The target was a polymerase nucleotidyl transferase domain-containing protein from Clostridia.

Target sequence: MNVNEVIEKAAALCRKYSAKEIILFGSRAKGTETERSDIDIAVSGVQDFGQLEEEIDALPTLYTVDLVNIDTCGNQLLKEDIEKYGRKI

Starting antibody Fv, numbered sequentially along each chain: VH: QVQLQQSGPRLVRPSQTLSLTCAISGDSVSKRLVAWSWIRQSPSRGLEWLGRTIYLSRWTNEYAVSVKSRITVNPDTSRNQFTLQLNSVTPEDTALYYCARIRLVDPKDGGHYWGQGTLVTVSS VL: QSALTQPASVSGSPGQSITISCTGTSSDIGGFEEVTWYQQHPDKAPKVLLYNVSVRPSGVSSRFSGSKSGNTASLTISGLQAEDQADYHCSSDAGSGTYVFGGGTKLTVL

Computed backbone of the complex, before any changes:
Amino acid sequence: MNVNEVIEKAAALCRKYSAKEIILFGSRAKGTETERSDIDIAVSGVQDFGQLEEEIDALPTLYTVDLVNIDTCGNQLLKEDIEKYGRKI
Amino acid sequence: QVQLQQSGPRLVRPSQTLSLTCAISGDSVSKRLVAWSWIRQSPSRGLEWLGRTIYLSRWTNEYAVSVKSRITVNPDTSRNQFTLQLNSVTPEDTALYYCARIRLVDPKDGGHYWGQGTLVTVSS
Amino acid sequence: QSALTQPASVSGSPGQSITISCTGTSSDIGGFEEVTWYQQHPDKAPKVLLYNVSVRPSGVSSRFSGSKSGNTASLTISGLQAEDQADYHCSSDAGSGTYVFGGGTKLTVL
Repeated sequence: MNVNEVIEKAAALCRKYSAKEIILFGSRAKGTETERSDIDIAVSGVQDFGQLEEEIDALPTLYTVDLVNIDTCGNQLLKEDIEKYGRKI
Repeated sequence: QVQLQQSGPRLVRPSQTLSLTCAISGDSVSKRLVAWSWIRQSPSRGLEWLGRTIYLSRWTNEYAVSVKSRITVNPDTSRNQFTLQLNSVTPEDTALYYCARIRLVDPKDGGHYWGQGTLVTVSS
Repeated sequence: QSALTQPASVSGSPGQSITISCTGTSSDIGGFEEVTWYQQHPDKAPKVLLYNVSVRPSGVSSRFSGSKSGNTASLTISGLQAEDQADYHCSSDAGSGTYVFGGGTKLTVL
């Protein structure tokens, strides 16, 4: 799978788990990514985040998909980065 | 496999600056969403987080209030390492110092990596 | 004093289950999921047992489990074994200089 296919499949899984918001952030949202950069996705409103993580981890890809639950994240710098540079997908 | 290798002096005199280095293999210091952290341990205070440097949109540092006026943590991208500088040390800064890689997100690779520790004594 | 409160020591016999508590406030353990448990054997660096309250990294035995309720996180070790004798630390990350450790718990296996 190419990177866009992985992002689309991850977003579809987030919707399956009723995500209210799905936000691409990090280097790919800013356009500063390399070919091998991680795929950073933040979500809100997901009820079974742990199961969502397991399904995303099972995607048949070599890309690393980092998933952040905005609702329970305590790191203020990370939340500010998502708010400032994130892109809804 | 990520490994962290610490180096630096084991004896520092009071009022001097304590400087430690943490060399990284198996990862880049510029990896996003990683807190490159310094933690110390003493019998009287247990584990004590000192500070971290993080690359998100830019390099950002966070320091514990107790040491904020004396501490600097710097990344070194050219040598793939990060450093601790703690100014104006006293005997109360005697401790076992650790560097650590702590992800800000769910670490699929088993979480945190710690250096081997450096026992630093502050004494005349 | 440490920002998170742990019992100084606990003990158990082989095969028993024990629980170690870690109590903070609504500003750390009560409000956020970034709660980590570490195991530390003598003269060794801490090793992560659980992160995000209850998630076991690869290679960590299923005998270790975690939970939280209100401002208290708990580490449970089932089927206690001699090699479980160690110090156990909790931590909480609420960002911006609020990363804190508990005081540590010495587990003795009798």

All structures and effects on binding were computed with a predictive model, not measured.

The first candidate carried heavy-chain S57->F. In the starting design, which served as the initial reference, this CDR-H2 serine hydrogen-bonded to target D81 and lay against target Y85. The substitution was predicted to weaken binding. No reliable pose emerged, but phenylalanine lacks the hydroxyl that can bond to an aspartate, a likely cost.

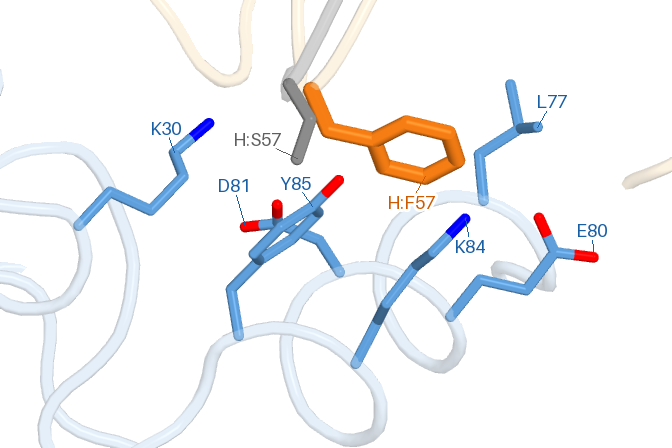
Heavy-chain S57->F near target K30, D81 and Y85, with the old side chain in gray, the new one in orange and target residues in blue. Here and below, any dashes link polar atoms that lie close in one sampled model; the discussion ignores those that don't recur across predictions.

Heavy-chain S57->V replaced the same serine, beside target D81 and Y85, with a smaller nonpolar residue. This candidate scored far below the reference and could not be placed with confidence. Since both sizes did poorly, the missing hydroxyl seemed a better explanation than bulk alone.

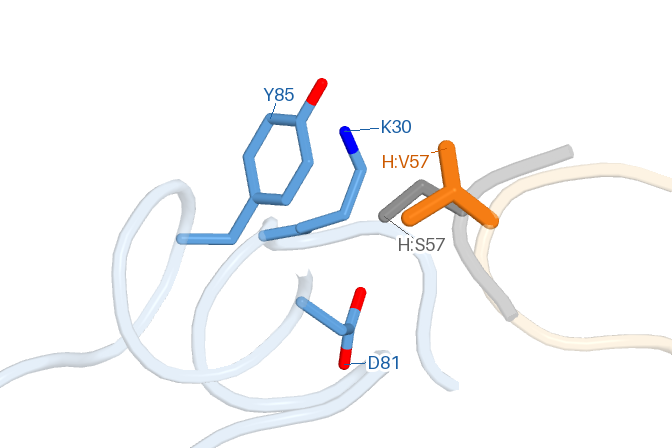
Heavy-chain S57->V with target K30, D81 and Y85.

The next candidate combined heavy-chain K108->R in CDR-H3 with light-chain S96->Q in CDR-L3. The lysine had rested against target D57, while the serine had no consistent partner. The pair underperformed in silico. The arginine added a salt bridge to target D57 and the glutamine grazed target Q76, but light-chain F32 lost contact with target C73. These changes did not clearly explain the decline, and neither substitution could be blamed alone.

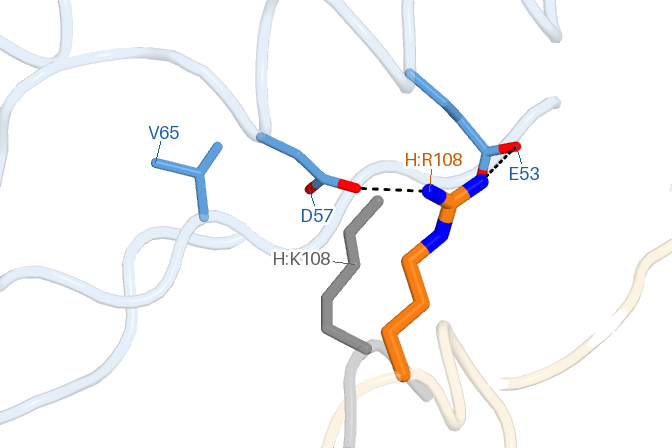
Heavy-chain K108->R with target E53, D57 and V65.

Heavy-chain L33->W enlarged a CDR-H1 residue that packed against target F25 and D66. Predicted binding diminished sharply. There was no dependable structure to inspect, but the rigid indole was probably too large for the space the leucine occupied.

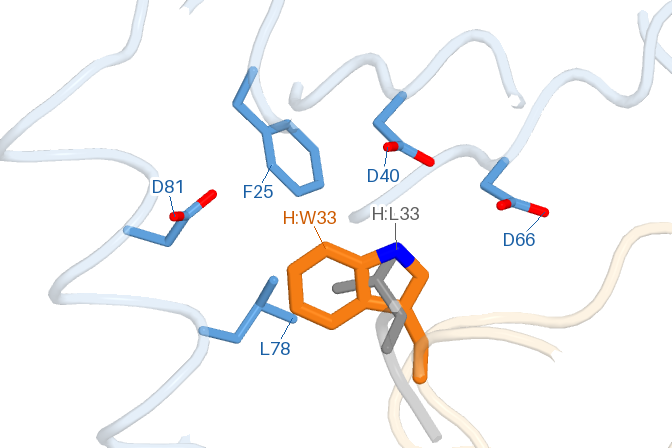
Heavy-chain L33->W among target F25, D66 and L78.

In CDR-L3, light-chain D93->Y changed an aspartate that only brushed target G74 and N75. The candidate fell far below the reference in silico, and its pose was uncertain. Despite its light contact, the aspartate may have occupied a tight, polar spot unsuited to an aromatic ring.

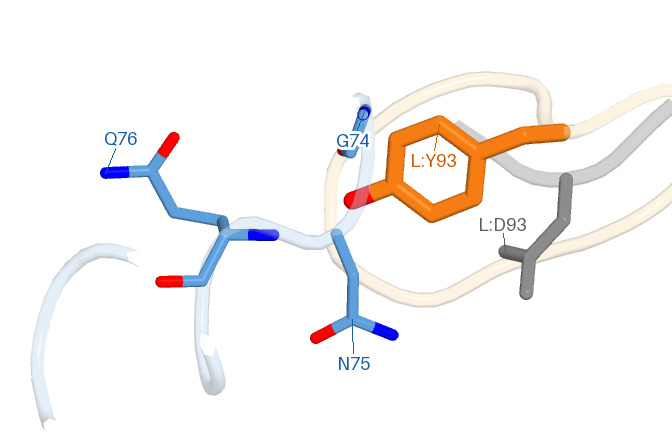
Light-chain D93->Y, laid onto the reference pose, with target G74, N75 and Q76.

Heavy-chain D106->K reversed the charge of a CDR-H3 residue that sat against target E53, itself negative. This substitution was predicted to strengthen binding, and the candidate became the reference. The lysine still packed against target E53 and formed salt bridges with target E54 and D57. Elsewhere, heavy-chain S57 gained a backbone hydrogen bond to target K30. Exchanging repulsion for attraction at an acidic patch was the likely benefit.

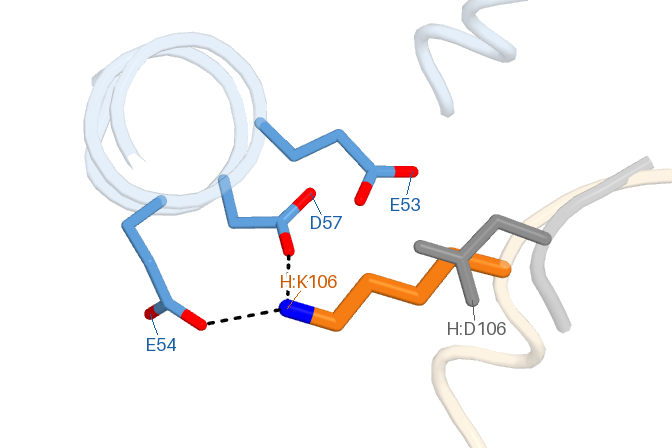
Heavy-chain D106->K facing target E53, E54 and D57.

Light-chain F32->Q put a polar side chain in place of a CDR-L1 ring that lay on target C73 and G74. The candidate scored about level with the reference, which was retained. Glutamine touched target G74 alone, and packing was also lost between heavy-chain K106 and target E53 and between light-chain E34 and target C73. The ring therefore appeared dispensable.

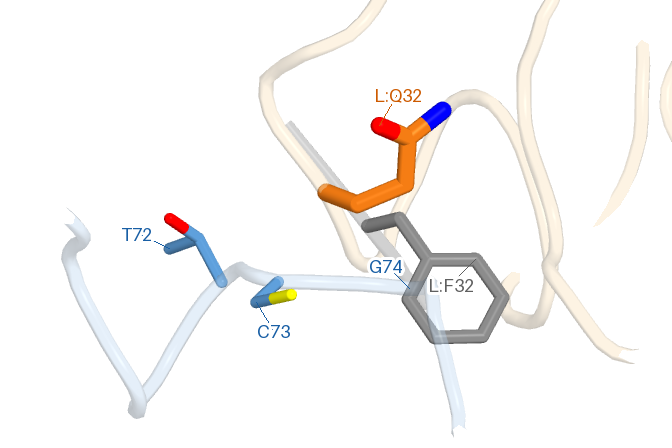
Light-chain F32->Q beside target T72, C73 and G74.

Heavy-chain V105->Y in CDR-H3 was paired with light-chain E33->D in CDR-L1. The valine had contacted target D66, and the glutamate target T72. Together they were predicted to diminish binding. Yet the tyrosine hydrogen-bonded to target D40 and D66 and reached target V68 and L78, while the aspartate hydrogen-bonded to target T72. Against these and other gains, heavy-chain S57 lost backbone hydrogen bonds to target K30 and D81, and heavy-chain K108 lost its bond to the backbone of target V65. Accommodating the pair may have shifted the antibody at the expense of existing bonds.

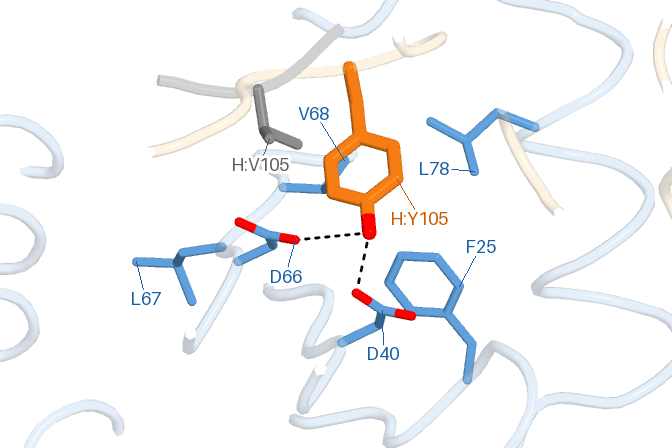
Heavy-chain V105->Y among target D40, D66, V68 and L78.

Another candidate altered neighboring CDR-H3 residues through heavy-chain L104->R and V105->L. The original leucine had lightly touched target N75, and the valine had packed against target D66. This combination underperformed badly in silico and gave no trustworthy pose. Added bulk, or a charge at a nonpolar position, could have disturbed the loop, but the two effects were not separated.

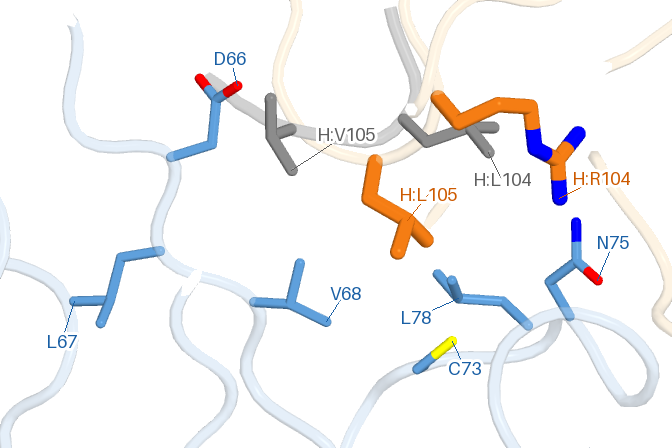
Heavy-chain L104->R and V105->L near target D66, V68, N75 and L78.

Light-chain E34->D shortened a CDR-L1 side chain that packed against target C73 and hydrogen-bonded to the backbone of target G74. It scored above the reference and was carried forward. The aspartate kept the hydrogen bond and gave up the packing, suggesting that a shorter residue fitted more comfortably against this target loop.

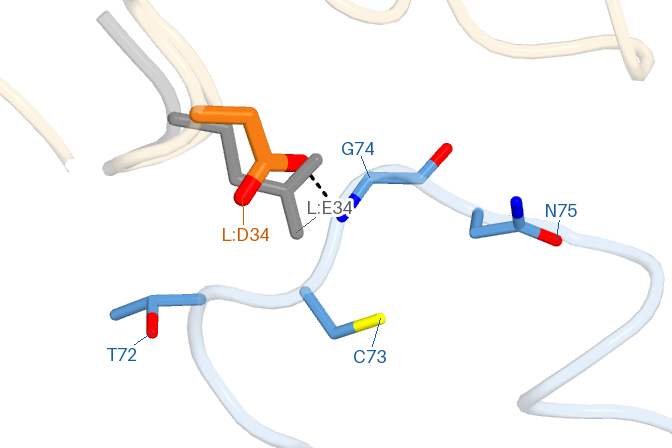
Light-chain E34->D along target T72, C73, G74 and N75.

Light-chain D34->T then replaced that aspartate, bonded to the backbone of target G74, with a neutral residue. Predicted binding was essentially unchanged, so aspartate stayed. Threonine only skimmed target T72 and G74, and some neighboring packing disappeared, but hydrogen bonds formed from heavy-chain E62 to target N75 and between the backbones of light-chain G95 and target G74. These may have compensated, and compactness seemed to matter more here than charge.

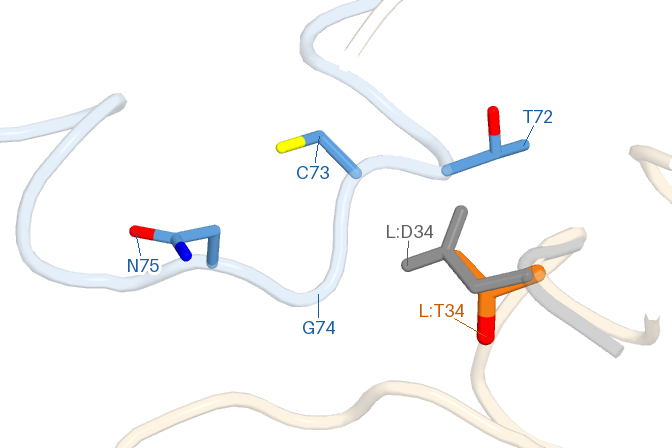
Light-chain D34->T along target T72, C73, G74 and N75.

Light-chain D93->L revisited the CDR-L3 aspartate, which now packed against target G74. The substitution was predicted to weaken binding greatly. Leucine made no lasting contact, and the heavy chain's contacts rearranged: its R32 lost the salt bridge to target D40 and approached the like-charged target K30, while its L33 and L56 lost packing on target D66 and L78, respectively. Gains such as a salt bridge from heavy-chain R103 to target D38 evidently did not make up for this. Taken with the tyrosine result, this suggested that the small, polar aspartate helped seat the whole antibody.

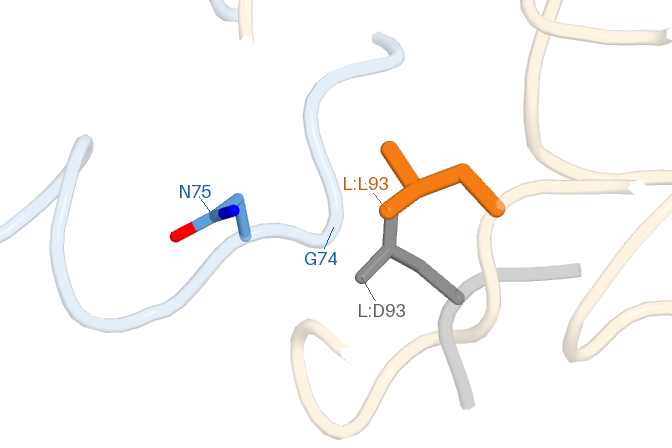
Light-chain D93->L with target G74 and N75.

Heavy-chain L56->D changed a CDR-H2 leucine that lay against the helical target residues L77, L78 and D81. The candidate scored far below the reference, with no reliable pose. A carboxylate would be expected to pack poorly against the leucines and to repel the target's aspartate.

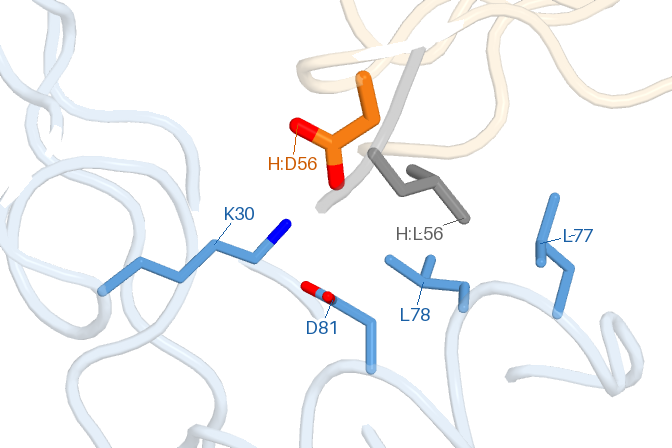
Heavy-chain L56->D near target L77, L78 and D81.

Light-chain E33->D was next tested alone. The glutamate had packed against target T72 and shared a backbone-to-backbone hydrogen bond with it. The candidate outperformed the reference in silico and replaced it. Both contacts persisted, while heavy-chain K106 gained packing on target D57 and light-chain D93 lost packing on target G74. The contacts offered no clear reason for the gain. The result did point to heavy-chain V105->Y as the liability in the earlier pair, although the background had since changed.

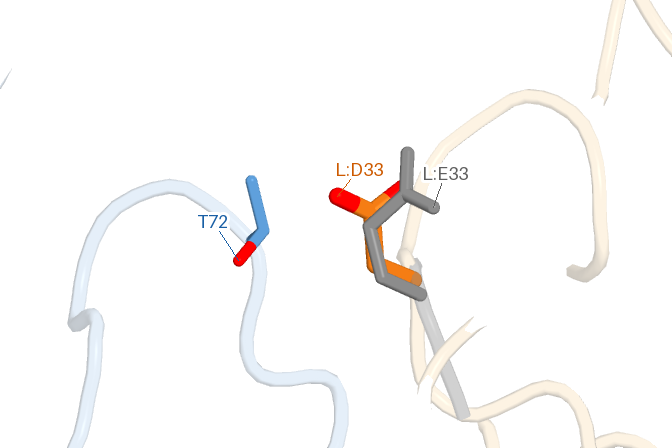
Light-chain E33->D beside target T72.

Heavy-chain T60->G in CDR-H2 came with light-chain G97->S in CDR-L3. The threonine had marginal contact with target L77, and the glycine had no steady partner. The pair was predicted to boost binding, and both entered the reference. The new glycine still grazed target L77, and the serine brushed target Q76. Elsewhere, heavy-chain L104 gained packing on target L78, and light-chain D93 hydrogen-bonded to target N75. The benefit was plausibly an indirect adjustment of the loops and could not be assigned to either substitution.

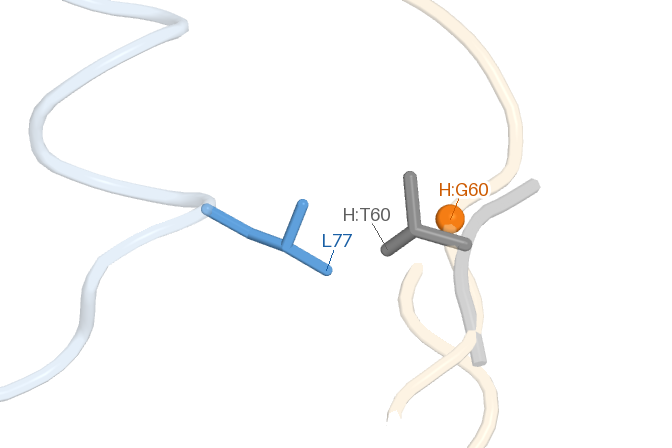
Heavy-chain T60->G beside target L77.

Light-chain D33->H placed an imidazole at the CDR-L1 position that packed against target T72 and bonded to its backbone. This candidate scored below the reference and was set aside. Histidine preserved both contacts, but despite gains elsewhere, light-chain D34 and D93 lost their hydrogen bonds to target G74 and N75, and light-chain F32 lost contact with target T72. The larger residue may have displaced its neighbors, consistent with aspartate also outscoring the longer glutamate.

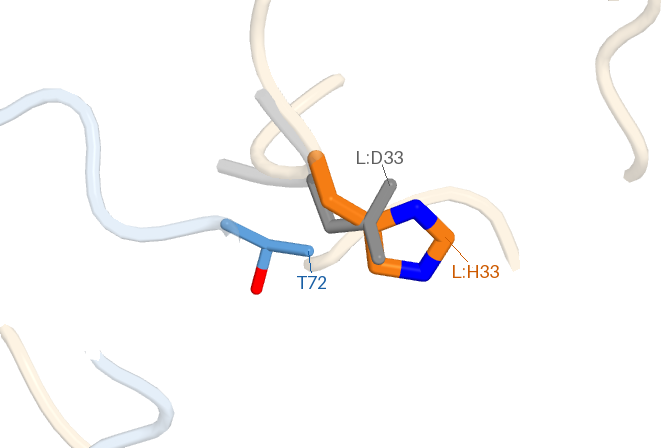
Light-chain D33->H beside target T72.

The highest-ranked design carried heavy-chain T60->G and D106->K with light-chain E33->D, E34->D and G97->S. It scored far above the starting design, and its interface was predicted with confidence.

Final sequence: VH: QVQLQQSGPRLVRPSQTLSLTCAISGDSVSKRLVAWSWIRQSPSRGLEWLGRTIYLSRWGNEYAVSVKSRITVNPDTSRNQFTLQLNSVTPEDTALYYCARIRLVKPKDGGHYWGQGTLVTVSS VL: QSALTQPASVSGSPGQSITISCTGTSSDIGGFDDVTWYQQHPDKAPKVLLYNVSVRPSGVSSRFSGSKSGNTASLTISGLQAEDQADYHCSSDAGSSTYVFGGGTKLTVL

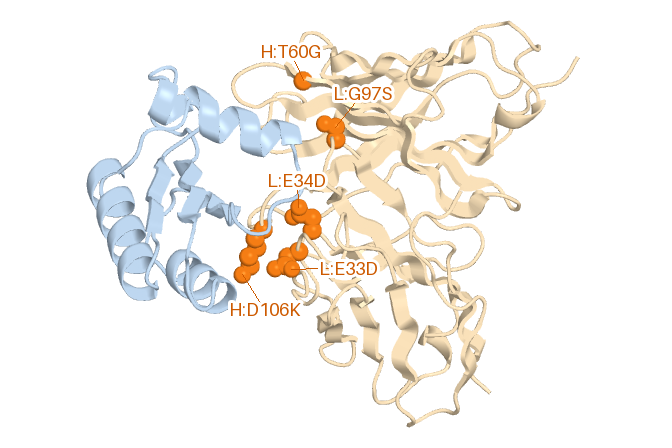
The whole final complex, with the target in pale blue, the antibody in pale orange and side chains that differ from the start as orange spheres.

Against this target, the predictions favored a heavy chain with leucine at position 33 against target F25 and D66, leucine at 56 against target L77 and L78, serine at 57 bonding to target D81, and lysine at 106 facing the acidic patch around target E53 and D57. Heavy-chain K31, R32 and R103 supplied further modelled salt bridges, though they were never varied. In the light chain, the predictions favored compact polar residues along the target loop from T72 to N75: aspartate at positions 33 and 93, and aspartate or threonine at 34. They disfavored tryptophan at heavy-chain 33, an acid at heavy-chain 56 or 106, nonpolar replacements for heavy-chain S57, larger hydrophobic residues at light-chain 93 and, less certainly, extra bulk at heavy-chain 105. Matching charge and size while preserving existing hydrogen bonds generally fared better in the predictions than simply adding contacts.